# Mutating a minibinder against a DUF2750 domain-containing protein

The surface this minibinder covered was mostly helical, with an acidic stretch on one side, a pair of lysines on the other and hydrophobic side chains between them. It belonged to a DUF2750 domain-containing protein from Colwelliaceae.

Target sequence: MTEQDLDTYLDTINEEQRLYALTTSEGDWVVCDSDQDFNDVMPLWADAEQAKSFCVEQWQDYQVGEISLEQFLEEWVGDLNEDNVGIGMNWRLDQVGLELNAIDFAKLLVKAL

Starting binder, 66 residues: SLRLIDILDFVRFLRDFYRAGMRAGAEAGMTPEEALRVLDGILTKALQAYFKLPKEIEELNRRLSQ

Predicted starting complex, target first:
Amino acid sequence: MTEQDLDTYLDTINEEQRLYALTTSEGDWVVCDSDQDFNDVMPLWADAEQAKSFCVEQWQDYQVGEISLEQFLEEWVGDLNEDNVGIGMNWRLDQVGLELNAIDFAKLLVKAL
Amino acid sequence: SLRLIDILDFVRFLRDFYRAGMRAGAEAGMTPEEALRVLDGILTKALQAYFKLPKEIEELNRRLSQ
Repeated sequence: MTEQDLDTYLDTINEEQRLYALTTSEGDWVVCDSDQDFNDVMPLWADAEQAKSFCVEQWQDYQVGEISLEQFLEEWVGDLNEDNVGIGMNWRLDQVGLELNAIDFAKLLVKAL
Repeated sequence: SLRLIDILDFVRFLRDFYRAGMRAGAEAGMTPEEALRVLDGILTKALQAYFKLPKEIEELNRRLSQ
């Protein structure tokens, strides 16, 4: 992920005031195994089409879900941090998936406002 | 649960604090790297406190209601 891609990702989230994640057919939010020291990772996108592009192969039955930025920051960041669940930032099929802890992710959003 | 300040207002306050702190650090002769380390640590603690404080106040209120 380039520095320009990171800036675009954060700016889009701040402009549109929402993020996208994946849900199961039952409506549960999707997390997956971490390549680092997190217990799990929750993939998050700024663009619904990017999120949908990840719904292939073993992920083909997942759905794209929208989370308001306010709800994410108020209700999710604290719990994700407490449970050691990382953020998968703007994952793409052709790139190494970056992972970041939830508090550090919130700091990026603060600095990008 | 207890809500002290809206999260978006809090995040905007932290942004303004961060920007002011970087400017003050430069005026005090700090390198950008030094200022970033200090302010980044403060942002981490402030966010952690924001998420933990309502839970701590609820626990205290529960104890004081005995």

All structures and binding outcomes here were computed, not measured. Each step made one mutation in the template, meaning the best design up to that point.

## Step 1: Phe51 to His

Bottom line on Phe51 to His: much poorer predicted binding. Phe51, on the binder's second helix, had rested against the target's Leu73, Val77, Gly78 and Ile103. With histidine, the binder could not be placed reliably. A smaller, more polar ring probably suited this greasy patch badly, and phenylalanine stayed.

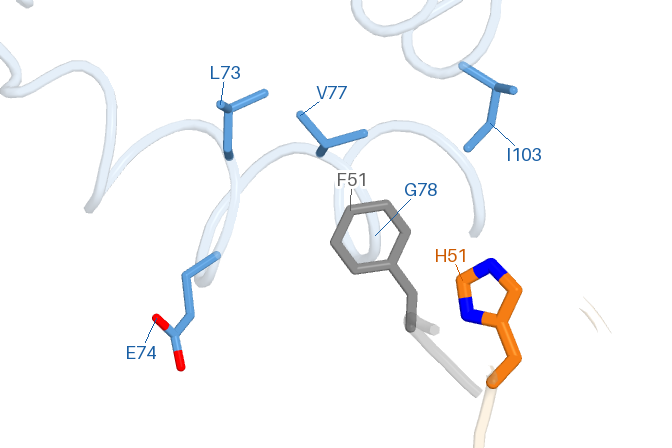
Phe51 to His overlaid on the template's pose, with the old side chain gray, the new one orange and target residues, including Leu73, Val77 and Ile103, blue. In every panel, a dashed line is a polar contact in that particular model; the discussion ignores those that don't recur across predictions.

## Step 2: Leu47 to Phe

Leu47 to Phe was predicted, relative to the template, to be detrimental to binding. One turn from Phe51, the leucine had touched the target's Ile103, Ala106 and Lys107. The variant had no dependable pose and was dropped. Both side chains are hydrophobic, so the ring's size or shape was the likelier problem.

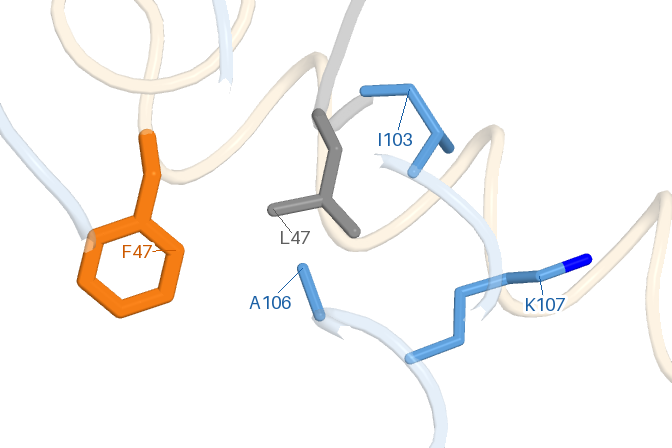
Leu47 to Phe overlaid on the template's pose, beside target Ile103, Ala106 and Lys107.

## Step 3: Arg15 to Ala

Arg15 to Ala: a far worse binder, by prediction. The arginine, on the first helix, had lain against the target's Leu113, and without it no convincing complex emerged. This template may have relied on the long side chain's packing, though the contacts could not establish that. Arginine was retained.

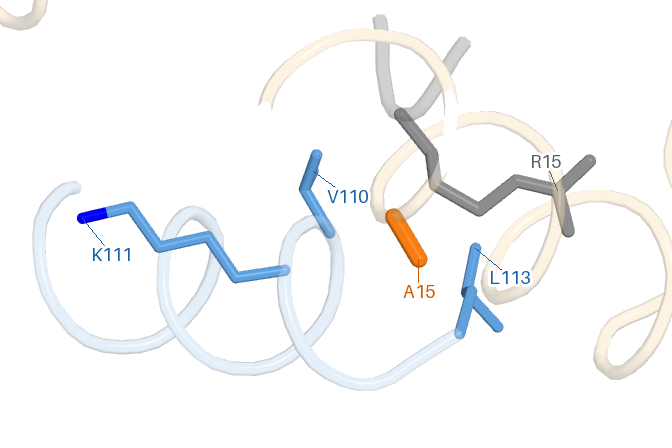
Arg15 to Ala overlaid on the template's pose, near target Val110, Lys111 and Leu113.

## Step 4: Pro54 to Lys

The Pro54 to Lys variant was predicted to bind the target far better. Proline had made no lasting target contact, whereas lysine reached the target's Glu74. Two effects plausibly combined: a positive charge arrived beside an acidic surface, and the second helix regained a backbone hydrogen bond donor, which proline lacks. This variant became the template.

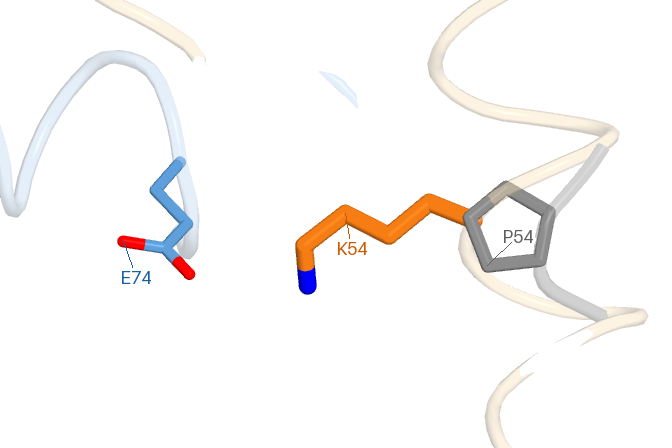
Pro54 to Lys beside target Glu74.

## Step 5: Ile7 to Arg

Ile7 to Arg was evaluated for its effect on binding, and the computed call was strongly unfavorable. Ile7, at the start of the first helix, had nestled against the target's Leu73 and Glu74. Arginine might seem a match for the nearby acids, but the variant's placement was uncertain, and it was discarded. Compact hydrophobic packing probably mattered more here than charge.

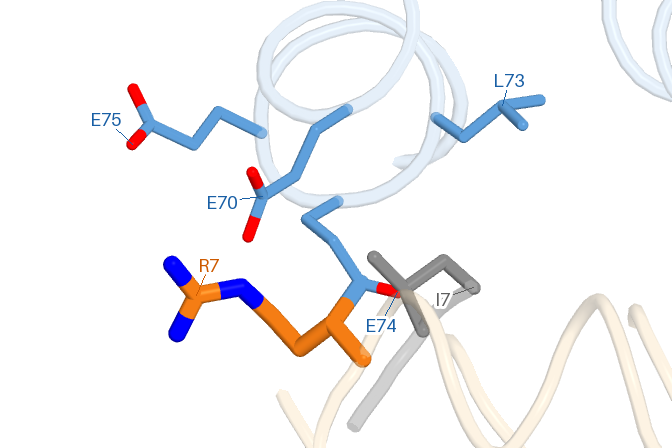
Ile7 to Arg with target Glu70, Leu73, Glu74 and Glu75.

## Step 6: Phe51 to Leu

Bottom line on Phe51 to Leu: poorer modelled binding. Leucine still met the target's Val77 and Gly78 but lost Leu73 and Ile103, and the binder's Leu47 also lost touch with Ile103. Being hydrophobic was apparently not enough without the reach to span the patch. The template was unchanged.

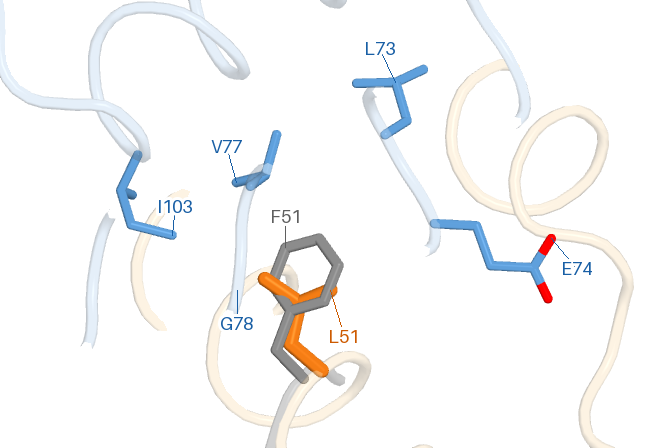
Phe51 to Leu among target Leu73, Val77, Gly78 and Ile103.

## Step 7: Leu8 to Tyr

Leu8 to Tyr was expected to weaken binding relative to the template. Leucine, on the first helix, had leaned on the target's Glu70. Tyrosine touched target Leu69, Glu70 and Leu73, and hydrogen-bonded to Gln17 and the Glu70 backbone. These richer contacts did not explain the decline, and the mutation was left behind.

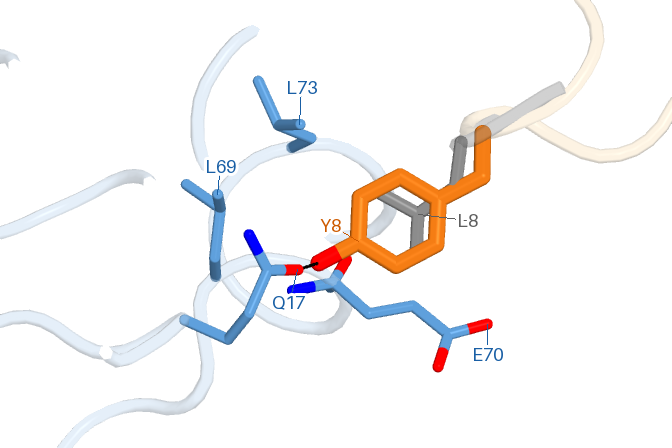
Leu8 to Tyr with target Gln17, Leu69, Glu70 and Leu73.

## Step 8: Arg12 to Tyr

Arg12 to Tyr: no real change in predicted binding. This first-helix arginine had only grazed the target's Leu113, while tyrosine settled against it. A close approach of like charges, binder Asp6 and target Glu74, also disappeared. Both changes looked helpful, but they yielded no clear gain and the template stood.

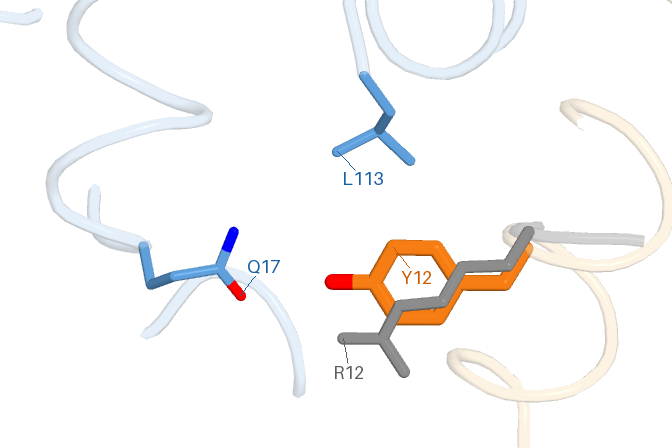
Arg12 to Tyr near target Gln17 and Leu113.

## Step 9: Asp40 to His

The Asp40 to His variant bound far worse in the prediction. From the second helix, Asp40 had formed salt bridges with the target's Lys107 and Lys111. Histidine offers no negative charge to pair with them, which may be why no trustworthy pose was found. Aspartate stayed.

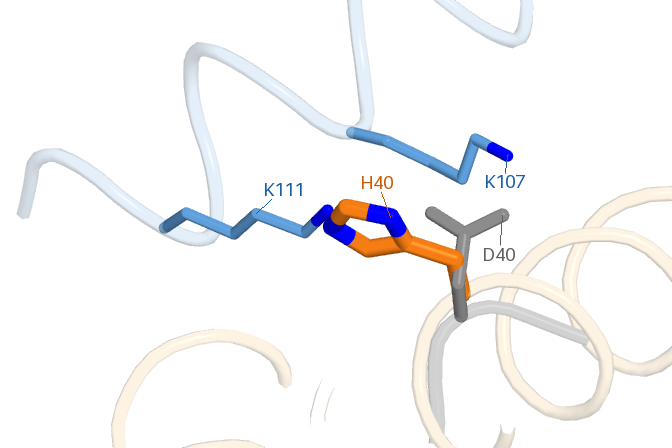
Asp40 to His overlaid on the template's pose, with target Lys107 and Lys111.

## Step 10: Leu36 to Asp

When Leu36 to Asp was assessed for binding, the computed call was favorable. Leucine, on the second helix, had no consistent partner on the target, but aspartate made a salt bridge with its Lys111. The binder's Asp40 now also pressed against that lysine, while its Val11 lost contact with target Leu113. A second acid facing the lysine pair probably outweighed that loss, and the mutation joined Lys54 in the template.

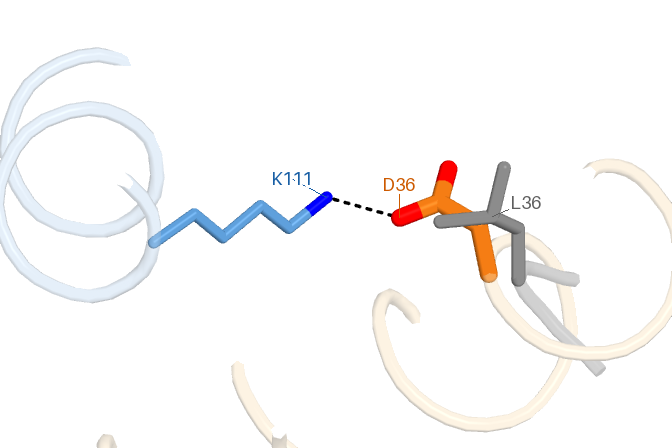
Leu36 to Asp beside target Lys111.

## Step 11: Leu14 to Pro

Bottom line on Leu14 to Pro: much poorer expected binding. Either residue merely brushed the target's Val110, and the changes appeared earlier in the chain. Binder Ile7 came away from target Leu73 and Glu74, binder Val11 picked up Leu73, and binder Asp6 no longer sat near target Glu70. Proline likely distorted the first helix, so the damage showed at a distance. It was not kept.

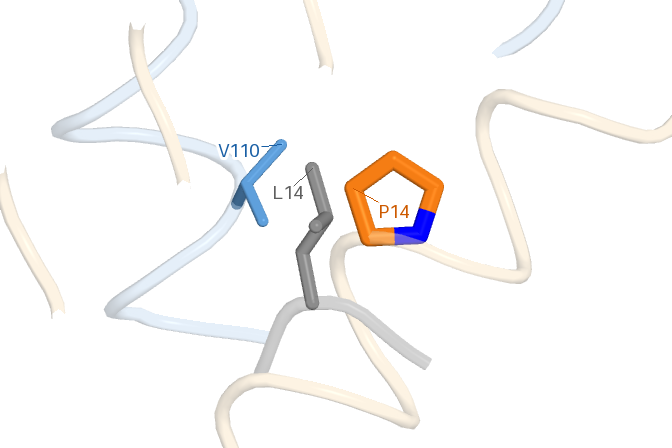
Leu14 to Pro near target Val110.

## Step 12: Leu43 to Phe

Leu43 to Phe was predicted to be highly detrimental to binding compared with the template. Leucine, on the second helix, had lain along the target's Lys107 and Lys111. Phenylalanine touched both and Val110 too, but the binder's Asp40 lost its packing against Lys111. The ring may have crowded the neighboring charge pairs, and leucine remained.

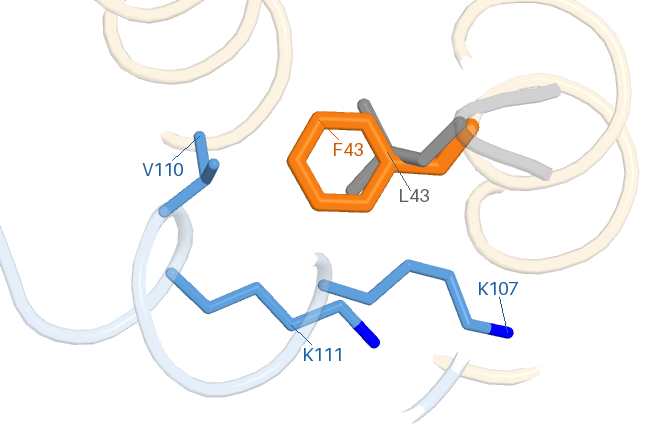
Leu43 to Phe with target Lys107, Val110 and Lys111.

## Step 13: Leu8 to Gln

Leu8 to Gln: about the same computed binding. Glutamine kept the contact with target Glu70 and hydrogen-bonded to target Gln17. Elsewhere, binder Leu14 closed onto target Val110, and binder Arg15 traded target Leu113 for hydrogen bonds to Asn14 and the Leu109 backbone. Set beside the tyrosine result, this suggested that position 8 tolerated polarity more easily than bulk. The template kept leucine.

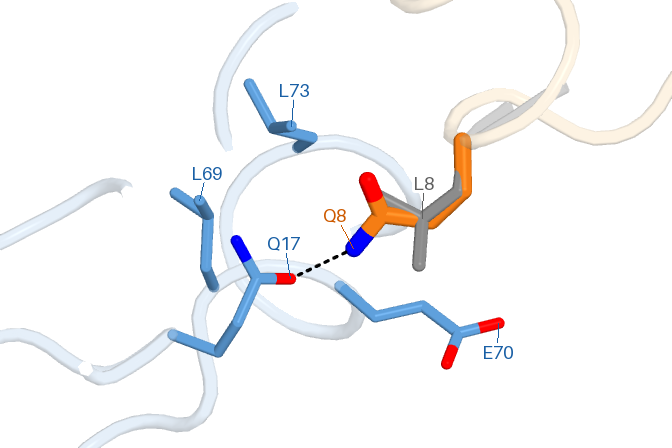
Leu8 to Gln with target Gln17, Leu69, Glu70 and Leu73.

## Step 14: Arg15 to Ala

The Arg15 to Ala variant of the current template was predicted to bind better. Arginine had contacted the target's Leu113, and alanine fitted against both Val110 and Leu113, perhaps because its small size allowed a snugger approach. It was carried forward.

The same mutation had fared far worse in step 3, before the binder had Lys54 and Asp36. Those additions may have secured the pose enough to make arginine dispensable, though neither could be credited alone.

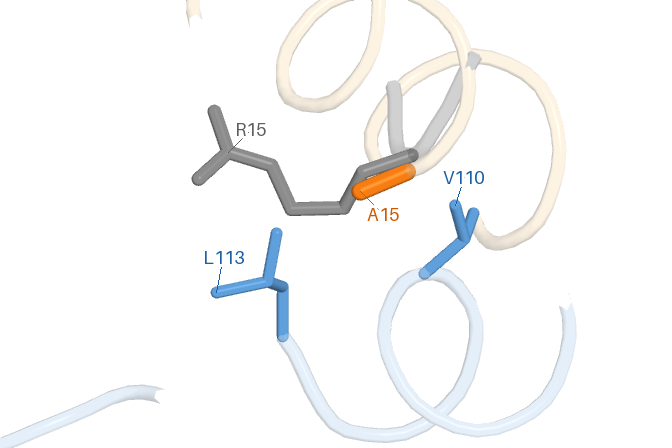
Arg15 to Ala beside target Val110 and Leu113.

## Step 15: Asp6 to Pro

Asp6 to Pro was evaluated for binding, and the predicted effect was neutral. In this template aspartate had no persistent target contact, and proline only skimmed the target's Glu74. The position lay in the loop before the first helix, where proline was probably easier to accommodate than within a helix. It was not adopted.

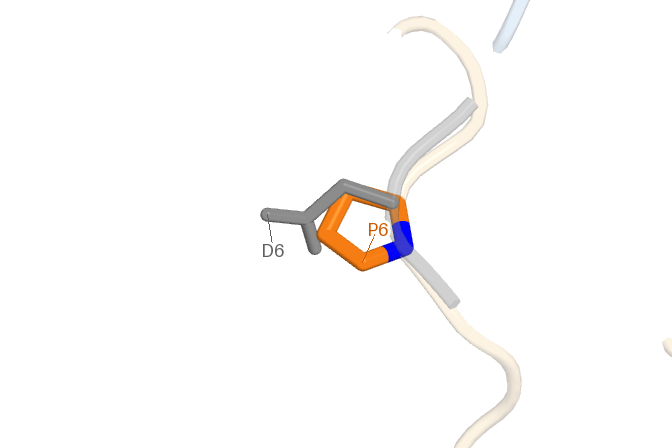
Asp6 to Pro, with no target residue near enough to be drawn.

## Step 16: Phe51 to Tyr

Bottom line on Phe51 to Tyr: predicted binding essentially unaffected. Tyrosine preserved the contacts with target Leu73, Val77, Gly78 and Ile103 and added a hydrogen bond to the Leu73 backbone. Together with histidine and leucine, it pointed to a six-membered aromatic ring as the useful feature, with the hydroxyl adding little. Phenylalanine stayed.

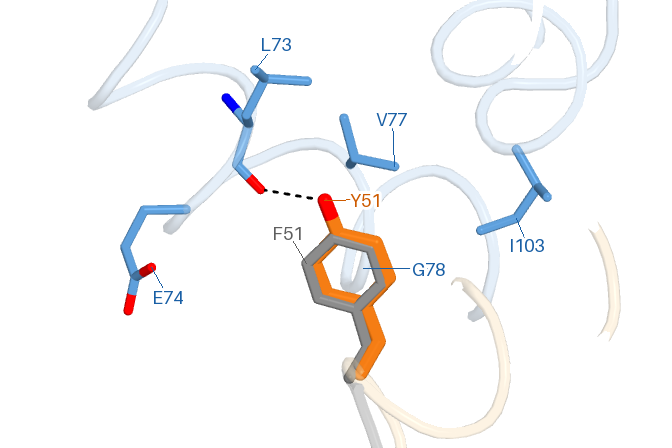
Phe51 to Tyr among target Leu73, Val77, Gly78 and Ile103.

## The final design: Arg15 to Ala, Leu36 to Asp and Pro54 to Lys

The best design of the series carried these three mutations. It ranked far above the start in predicted binding, and its interface was modelled with confidence.

Final sequence: SLRLIDILDFVRFLADFYRAGMRAGAEAGMTPEEADRVLDGILTKALQAYFKLKKEIEELNRRLSQ

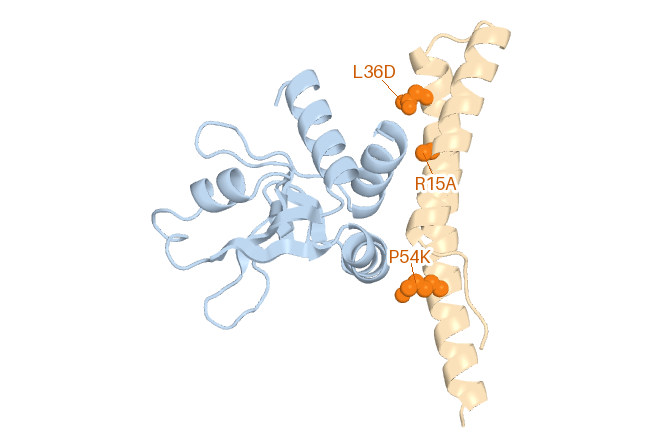
The final complex, with the target pale blue, the binder pale orange and the mutated Ala15, Asp36 and Lys54 as orange spheres.

## What this target wants from a binder

The predictions favored a closely fitted hydrophobic center. That meant phenylalanine or tyrosine at binder position 51, spanning the target's Leu73, Val77, Gly78 and Ile103, along with leucines at 43 and 47 and isoleucine at 7. Alanine suited position 15, but only in the template that already held Asp36 and Lys54.

Around that center, they favored complementary charges. In the final model, the binder's Asp36 and Asp40 engaged the target's Lys111, with Asp40 also pairing with Lys107. At the other end, the binder's Lys54 and Lys55 formed salt bridges with target Glu74 and Glu82, respectively.

They disfavored proline inside either helix, bulky rings at binder positions 8, 43 and 47, arginine at 7, smaller side chains at 51 and loss of the acid at 40. Extra contacts alone were a poor guide, since several variants gained hydrogen bonds with no gain in predicted binding.